# Side-chain requirements for a minibinder against an SMI1/KNR4 family protein

The target was an SMI1/KNR4 family protein from Bacteroidales, possibly a single domain of it.

Target sequence: MEKLELIPNVSVGMFVLGDNINKYLNLPHTVEHIEDEYLSYDDYDFPEQYVSMWVENQKIDTIHCDRYCFWQNENLIGMSYDRFLLLIGGQQPDVEDVCYLPISRDRGQNHKVYDFEDFGLQIWVWRNKIRSVSITKYDSEE

The site lay mostly on β-strands, combining exposed aromatic and acidic side chains with backbone available for strand pairing.

Starting minibinder, 73 residues: MKWLIKANSVSVVFDDDLKEGDEVIIKVKKGDDTLIFRIKLNDGKLVVNIEREKADSDTIEFLGSFVFIKRIK

Computed backbone of the complex, before any changes:
Amino acid sequence: MEKLELIPNVSVGMFVLGDNINKYLNLPHTVEHIEDEYLSYDDYDFPEQYVSMWVENQKIDTIHCDRYCFWQNENLIGMSYDRFLLLIGGQQPDVEDVCYLPISRDRGQNHKVYDFEDFGLQIWVWRNKIRSVSITKYDSEE
Amino acid sequence: MKWLIKANSVSVVFDDDLKEGDEVIIKVKKGDDTLIFRIKLNDGKLVVNIEREKADSDTIEFLGSFVFIKRIK
């Protein structure tokens, strides 16, 4: 089994940000096209790799991990937020937001959402543990 | 400044006239579901509540997947 190793701003496992999605279509996947007034993208799910991704203009824009995402030989998913901060050298997030996610009719989870733009990461934290990681390039120069 | 909130198969974009104490409410239809995004600033932080308008649906898979919040300059 290939390890989903994170290379900040570059890749997760075999999936490279900015690559043409056609490179990966031999892998089992599902796709849903999402269209609204402001956005058009494809939502790909690769169940054997435990990742999903958003694809715009046939290029990988964002990769989402909620099971495996390894950095420095440790899985970010399930890691305490305090441990994560130590691994990145104590860098403070560029953005901190709060998002309530309903999980059932009467229940939900208040996630803290942290952006670490230098690392291309948005992490979602509930009960002091990372629940998911989104990997993307934050455009600051173009 | 525009804000993009992507929640699995649903996305929301809104303009940034948001002030402390104000709330933006956006309703989004996806099939038979209607989602309500309640978005406000609290002490400089974006606070997002995602709710279902129709109480008859018990499935959480629609919102239990990936959510991403992006600030569009």
């Amino acid at each position: 089994m290939e390890k989903l190793e994170l290379i900040p701003n570059v890749s997760v496992g075999m999936f490279v940000l900015g690559d043409n999605i056609n490179k990966y279509l031999n892998l089992p996947h599902t796709v849903e096209h999402i269209e609204d007034e402001y956005l058009s993208y494809d939502d790909y799910d690769f169940p054997e790799q435990y990742v999903s991704m958003w694809v715009e203009n046939q290029k990988i824009d964002t990769i989402h991990c909620d099971r495996y995402c390894f950095w420095q030989n440790e899985n970010l998913i399930g890691m305490s937020y305090d441990r994560f901060l130590l691994l990145i050298g104590g860098q403070q997030p560029d953005v901190e937001d709060v998002c309530y996610l309903p999980i059932s009719r009467d229940r939900g989870q208040n996630h803290k959402v942290y952006d670490f733009e230098d690392f291309g990461l948005q992490i979602w934290v509930w009960r002091n543990k990372i629940r998911s990681v989104s990997i993307t390039k934050y455009d600051s120069e173009e | 400044m525009k804000w993009l909130i992507k929640a699995n198969s649903v996305s929301v974009v809104f303009d940034d006239d948001l002030k402390e104490g104000d709330e933006v409410i956006i309703k989004v239809k996806k099939g038979d579901d209607t989602l309500i995004f309640r978005i406000k600033l609290n002490d400089g932080k974006l606070v997002v509540n995602i709710e279902r308008e129709k109480a008859d649906s018990d499935t959480i898979e629609f919102l239990g997947s990936f959510v991403f919040i992006k600030r569009i300059k």

Every structure and binding outcome described here was computed, not measured.

Initially, the binder's fifth strand paired with target Val98 and Tyr100, its first two strands lay near target Asp36 and Tyr41, and its sixth met target Trp54 and Trp124. Each mutant was made from the current lead, the best design so far, and compared with it. Replacements, all in the binder, were carried forward only when the mutant ranked better.

## The first, second and sixth strands

Changing serine 11 to histidine greatly increased predicted affinity, and this mutant became the current lead. Serine had hydrogen-bonded to target Asp36. Histidine kept that bond, added one to target Tyr41, and packed against Tyr41 and Leu39. Its ring probably suited this mixed patch by offering both polar atoms and a flat surface.

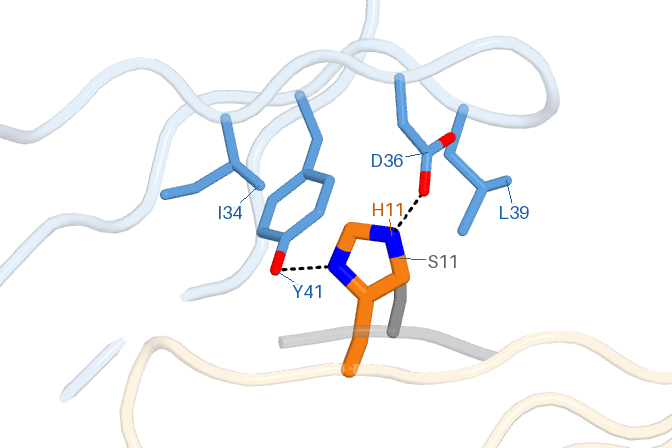
Serine 11 to histidine near target Asp36, Leu39 and Tyr41, with the old side chain gray, the new one orange and target residues blue. Here and below, any dashes link polar atoms that lie close in one sampled model; the discussion ignores those that don't recur across predictions.

Replacing phenylalanine 68 with tyrosine and isoleucine 69 with phenylalanine gave a mutant that ranked far worse. Position 68 left target Trp54 for His64 and Ser132, while Phe69 added contact with target Asp97. The binder shifted and its His11 lost its hydrogen bonds, suggesting that the added bulk was poorly accommodated.

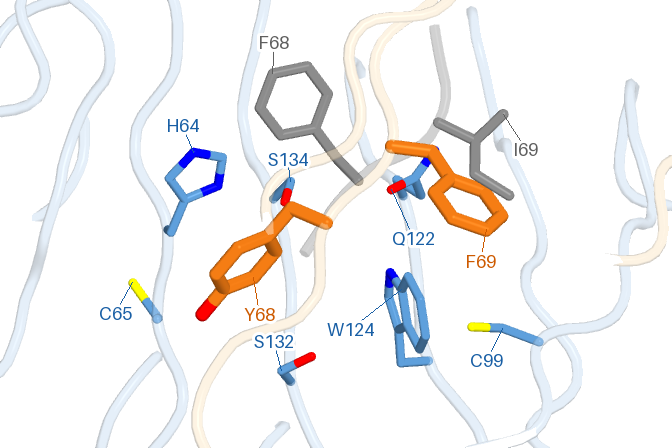
Phenylalanine 68 to tyrosine and isoleucine 69 to phenylalanine, with target His64, Gln122, Trp124 and Ser132.

Predicted affinity was lower with lysine 2 to tyrosine, valine 13 to arginine, phenylalanine 66 to isoleucine and phenylalanine 68 to glutamine combined. Position 2 remained unengaged, Arg13 lost target Leu39, and Gln68 still met target Trp54. Position 66 abandoned the target surface around Ser52, Trp54 and His64 for Leu101 and Trp124, one plausible cost among several.

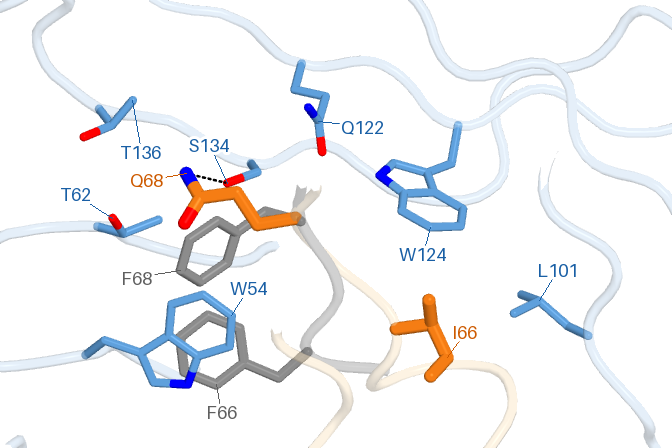
Phenylalanine 66 to isoleucine and phenylalanine 68 to glutamine near target Trp54, Leu101 and Trp124, with the old binder overlaid on the new pose.

## The paired strand, the helix and the loops

Leucine 46 to phenylalanine with asparagine 49 to serine was computed to be strongly unfavorable. Leu46 had packed against target Asp97 and formed backbone bonds with Asp97 and Val98, while Asn49 rested on target Tyr100. No reliable complex emerged; either replacement might have disturbed the pairing.

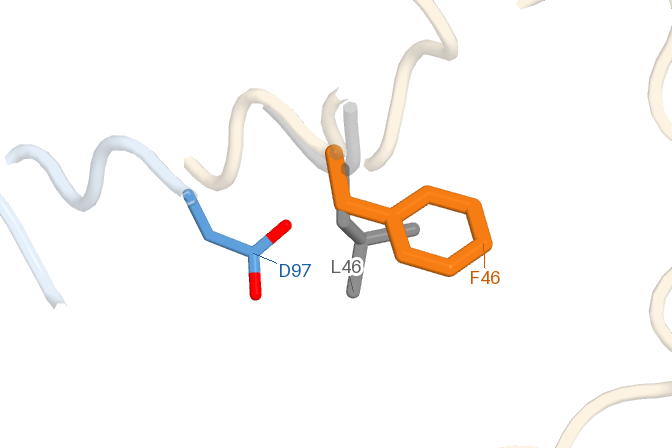
Leucine 46 to phenylalanine beside target Asp97.

Aspartate 58 to serine sharply decreased predicted affinity. The aspartate had formed a salt bridge with target Arg105, which neutral serine could not reproduce. That may have mattered in this lead, although the mutant's placement was too uncertain to tell.

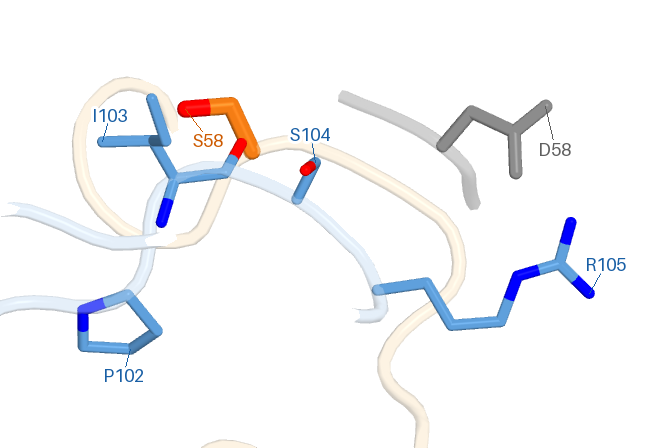
Aspartate 58 to serine near target Ser104 and Arg105, overlaid on the earlier design's pose.

A mutant combining lysine 2 to serine, serine 9 to glutamate, phenylalanine 66 to tyrosine and phenylalanine 68 to glutamate ranked far worse. It had no dependable binding mode. Ser9 had lain near target Glu32 and Asp43, where glutamate might be repelled, and both phenylalanines had packed on target Trp54, so no single cause could be assigned.

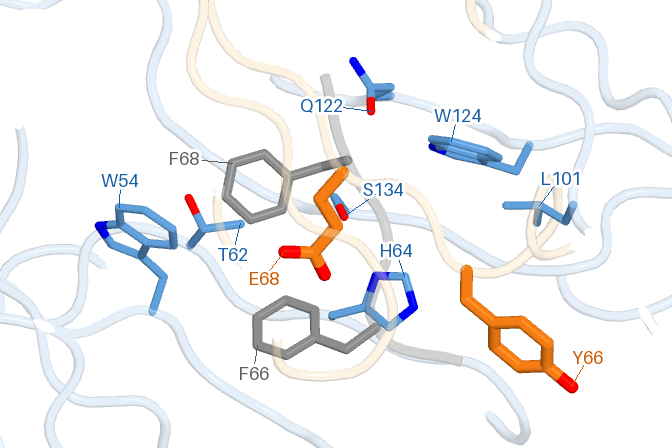
Phenylalanine 66 to tyrosine and phenylalanine 68 to glutamate near target Trp54 and His64, overlaid on the earlier design's pose.

With threonine 59 changed to isoleucine, predicted affinity was higher, and the replacement was kept. Threonine had grazed target Ile103, whereas isoleucine made no persistent contact. Binder Lys2 and Ile72 gained packing on target Tyr38 and Leu39, respectively, but the local contacts did not explain the gain.

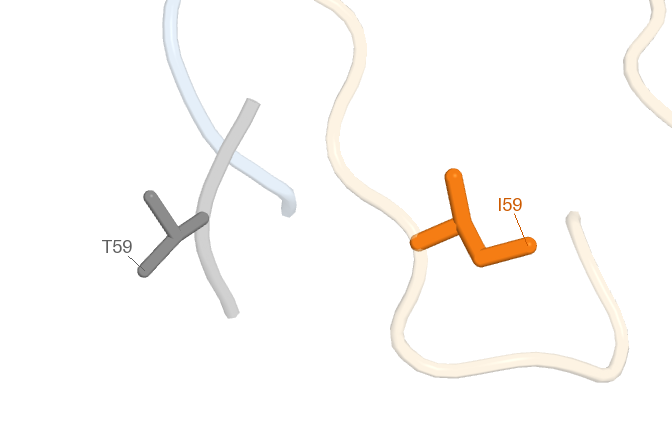
Threonine 59 to isoleucine, with the old binder overlaid on the new pose and no target residue near enough to draw.

Isoleucine 50 to tryptophan was expected to reduce affinity severely. Isoleucine had packed against target Cys99 and Pro102 while its backbone paired with Tyr100. The mutant could not be placed reliably, perhaps because the indole was too large for this space.

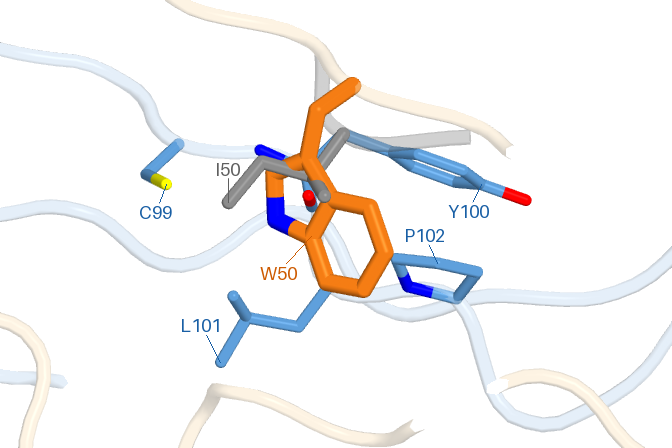
Isoleucine 50 to tryptophan beside target Cys99, Tyr100 and Pro102.

Valine 48 to methionine ranked far worse. Methionine preserved the backbone bonds to target Val98 and Tyr100 and the packing on Cys99, although distant contacts rearranged. The local contacts left the loss unexplained; β-branched valine may simply have supported the strand better.

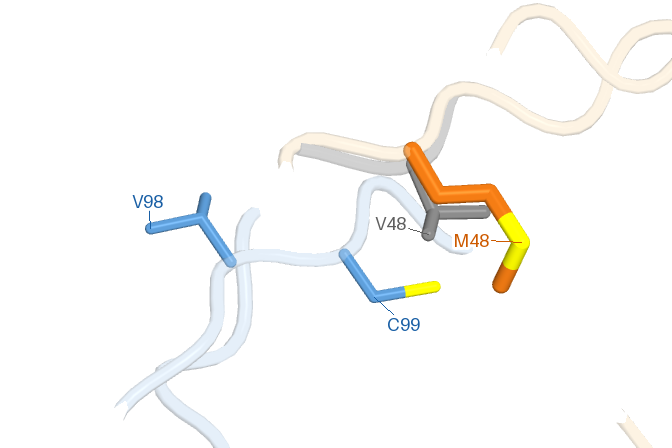
Valine 48 to methionine beside target Val98 and Cys99.

Predicted affinity fell steeply when valine 13 to glutamine, leucine 46 to methionine, isoleucine 50 to phenylalanine and phenylalanine 66 to methionine were combined. The original residues had packed on target Tyr38, Asp97, Cys99 and Trp54, respectively, among others. No credible complex remained, and their effects could not be separated.

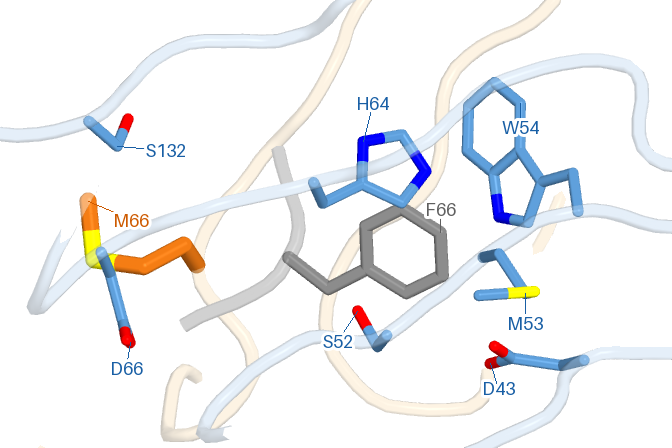
Phenylalanine 66 to methionine near target Ser52, Trp54 and His64.

Isoleucine 60 to valine with phenylalanine 66 to aspartate was computed to be highly unfavorable. The shorter valine scarcely reached target Ile103, on which isoleucine had packed. Position 66 lost its aromatic packing and put a negative charge near the target's own Asp66, probably causing repulsion.

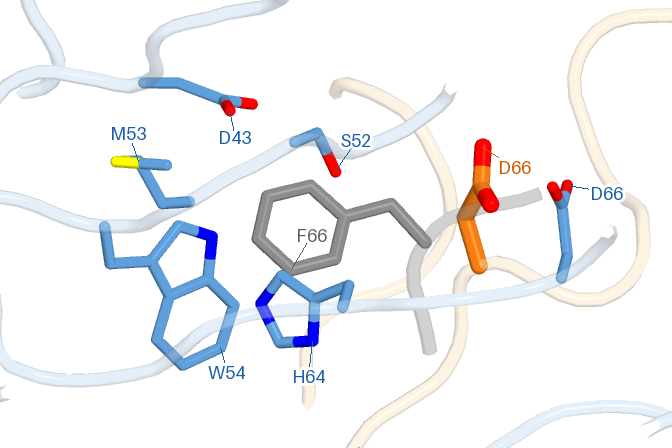
Phenylalanine 66 to aspartate near target Asp43, Trp54, His64 and Asp66.

Asparagine 8 to glycine with glycine 64 to proline ranked better, giving a new current lead. Position 8 only brushed target Asp43, before and after. Unlike the glycine it replaced, Pro64 packed on target Pro102, and binder Glu61 gained a salt bridge to target Arg107. Proline may have stiffened the loop, though neither replacement was tested alone.

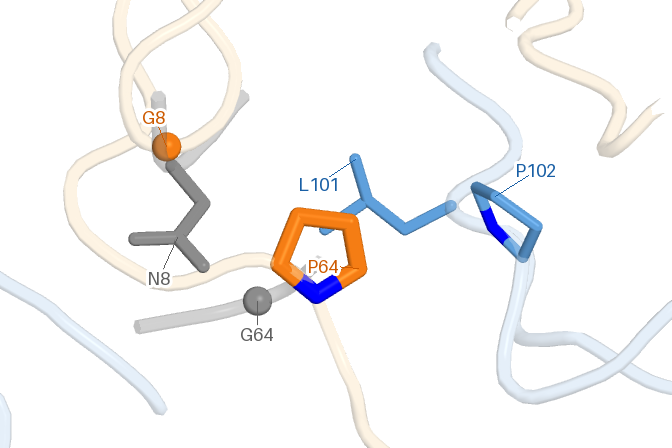
Asparagine 8 to glycine and glycine 64 to proline, with target Leu101 and Pro102.

Phenylalanine 62 to leucine left predicted affinity about the same and was not retained. Phenylalanine had only skimmed target Pro102 and Ile103, whereas leucine packed on Leu101 and Pro102 and formed a backbone bond to the latter. Binder Ile50 and Arg52 lost their packing on Pro102, possibly offsetting this.

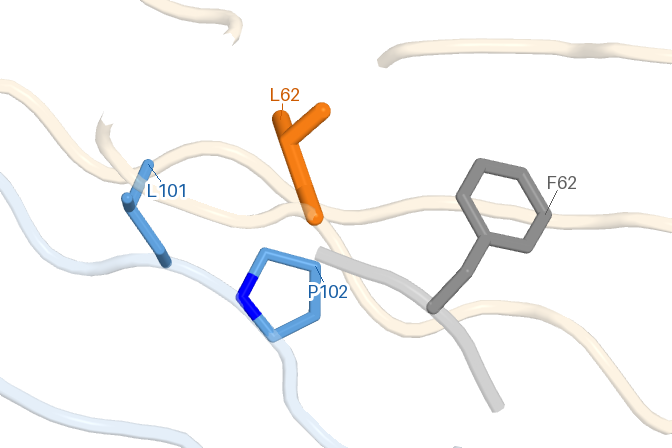
Phenylalanine 62 to leucine beside target Leu101 and Pro102, with the old binder overlaid on the new pose.

## The surfaces around target Trp54 and Ile103

Phenylalanine 66 to leucine greatly decreased predicted affinity. The ring had covered target Asp43, Ser52, Met53, Trp54 and His64, but leucine held no lasting contact. Made alone, this replacement suggested that the patch needed a broad ring and that hydrophobicity was insufficient.

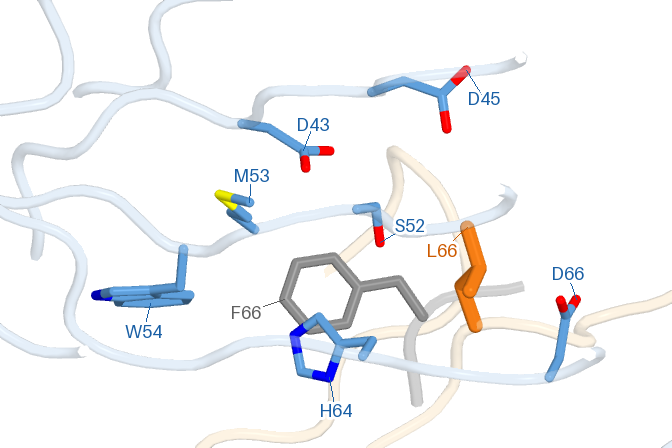
Phenylalanine 66 to leucine near target Asp43, Ser52, Met53, Trp54 and His64.

Together, serine 9 to proline, asparagine 42 to aspartate, aspartate 58 to serine and phenylalanine 68 to leucine were expected to enhance affinity, and all were carried forward. Leu68 preserved the packing on target Trp54, while the others made no stable contact. Binder Arg52 gained hydrogen bonds to the backbone of target Ser104 and Arg105. Asp58 had already lost its salt bridge in the preceding lead, which may explain why serine was now tolerated.

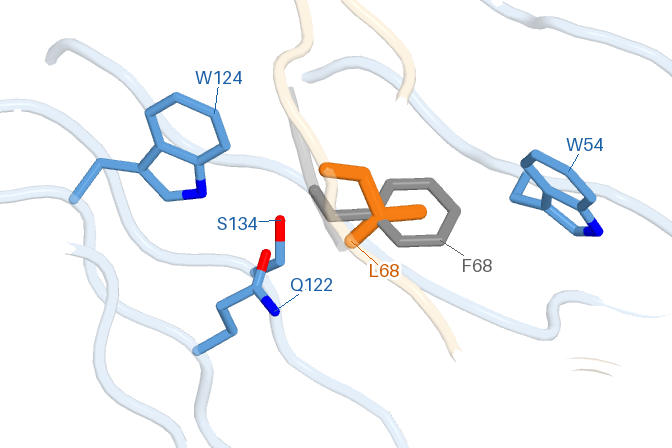
Phenylalanine 68 to leucine near target Trp54, Gln122 and Trp124.

Lysine 6 to alanine ranked worse. Lysine had formed a salt bridge with target Asp43, whereas alanine merely grazed target Trp54. Losing a complementary charge on this acidic surface was the likely cost.

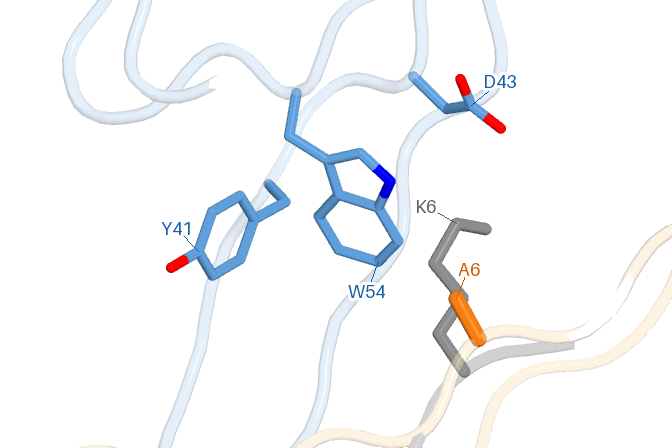
Lysine 6 to alanine near target Tyr41, Asp43 and Trp54.

Predicted affinity was much lower for serine 57 to glycine with glutamate 61 to proline. Neither original residue had a persistent target contact. Pro61 packed on target Ile103, but binder Ile50 lost target Pro102 and binder Arg52 lost its bond to target Ser104. Proline may have distorted the helix, or glycine loosened the preceding loop.

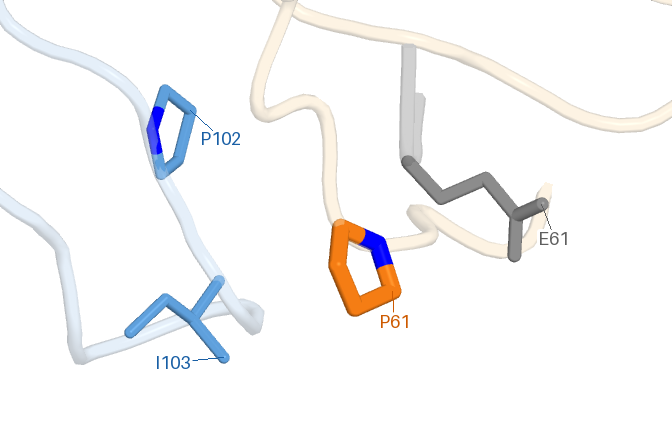
Glutamate 61 to proline beside target Pro102 and Ile103, with the old binder overlaid on the new pose.

## The interface as a whole

The best design carried Gly8, Pro9, His11, Asp42, Ser58, Ile59, Pro64 and Leu68. It ranked far better than the start, with a confidently predicted interface.

Final sequence: MKWLIKAGPVHVVFDDDLKEGDEVIIKVKKGDDTLIFRIKLDDGKLVVNIEREKADSSIIEFLPSFVLIKRIK

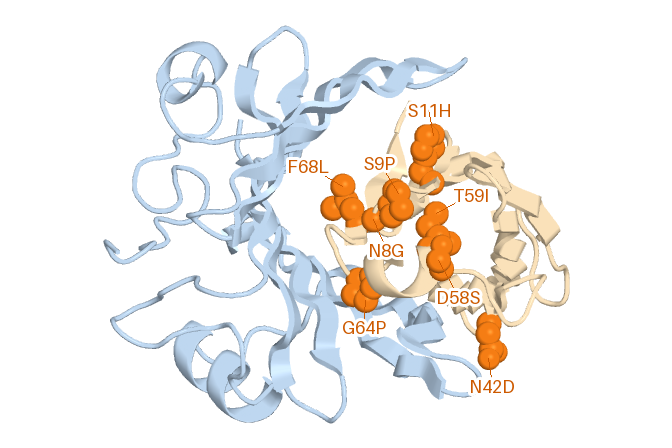
The final complex, with the target pale blue, the binder pale orange and side chains that differ from the start as orange spheres.

The predictions favored a binder strand paired with target Val98 and Tyr100, bearing leucine at 46 and compact β-branched residues at 48 and 50. They favored phenylalanine at binder position 66 against target Ser52 and His64, histidine at 11 beside target Asp36 and Leu39, and lysine at 6 opposite target Asp43. Less directly, they supported nonpolar binder residues at 68 against target Trp54, at 67 and 69 against Trp124, and at 60 and 63 near Pro102, with binder Arg52 reaching the backbone of the adjoining target loop.

They disfavored larger side chains at binder positions 48 and 50, loss of the ring at 66 and loss of the charge at 6. Acidic residues facing the target's carboxylates and proline at binder position 61 also appeared unfavorable, although these were seen only alongside other replacements.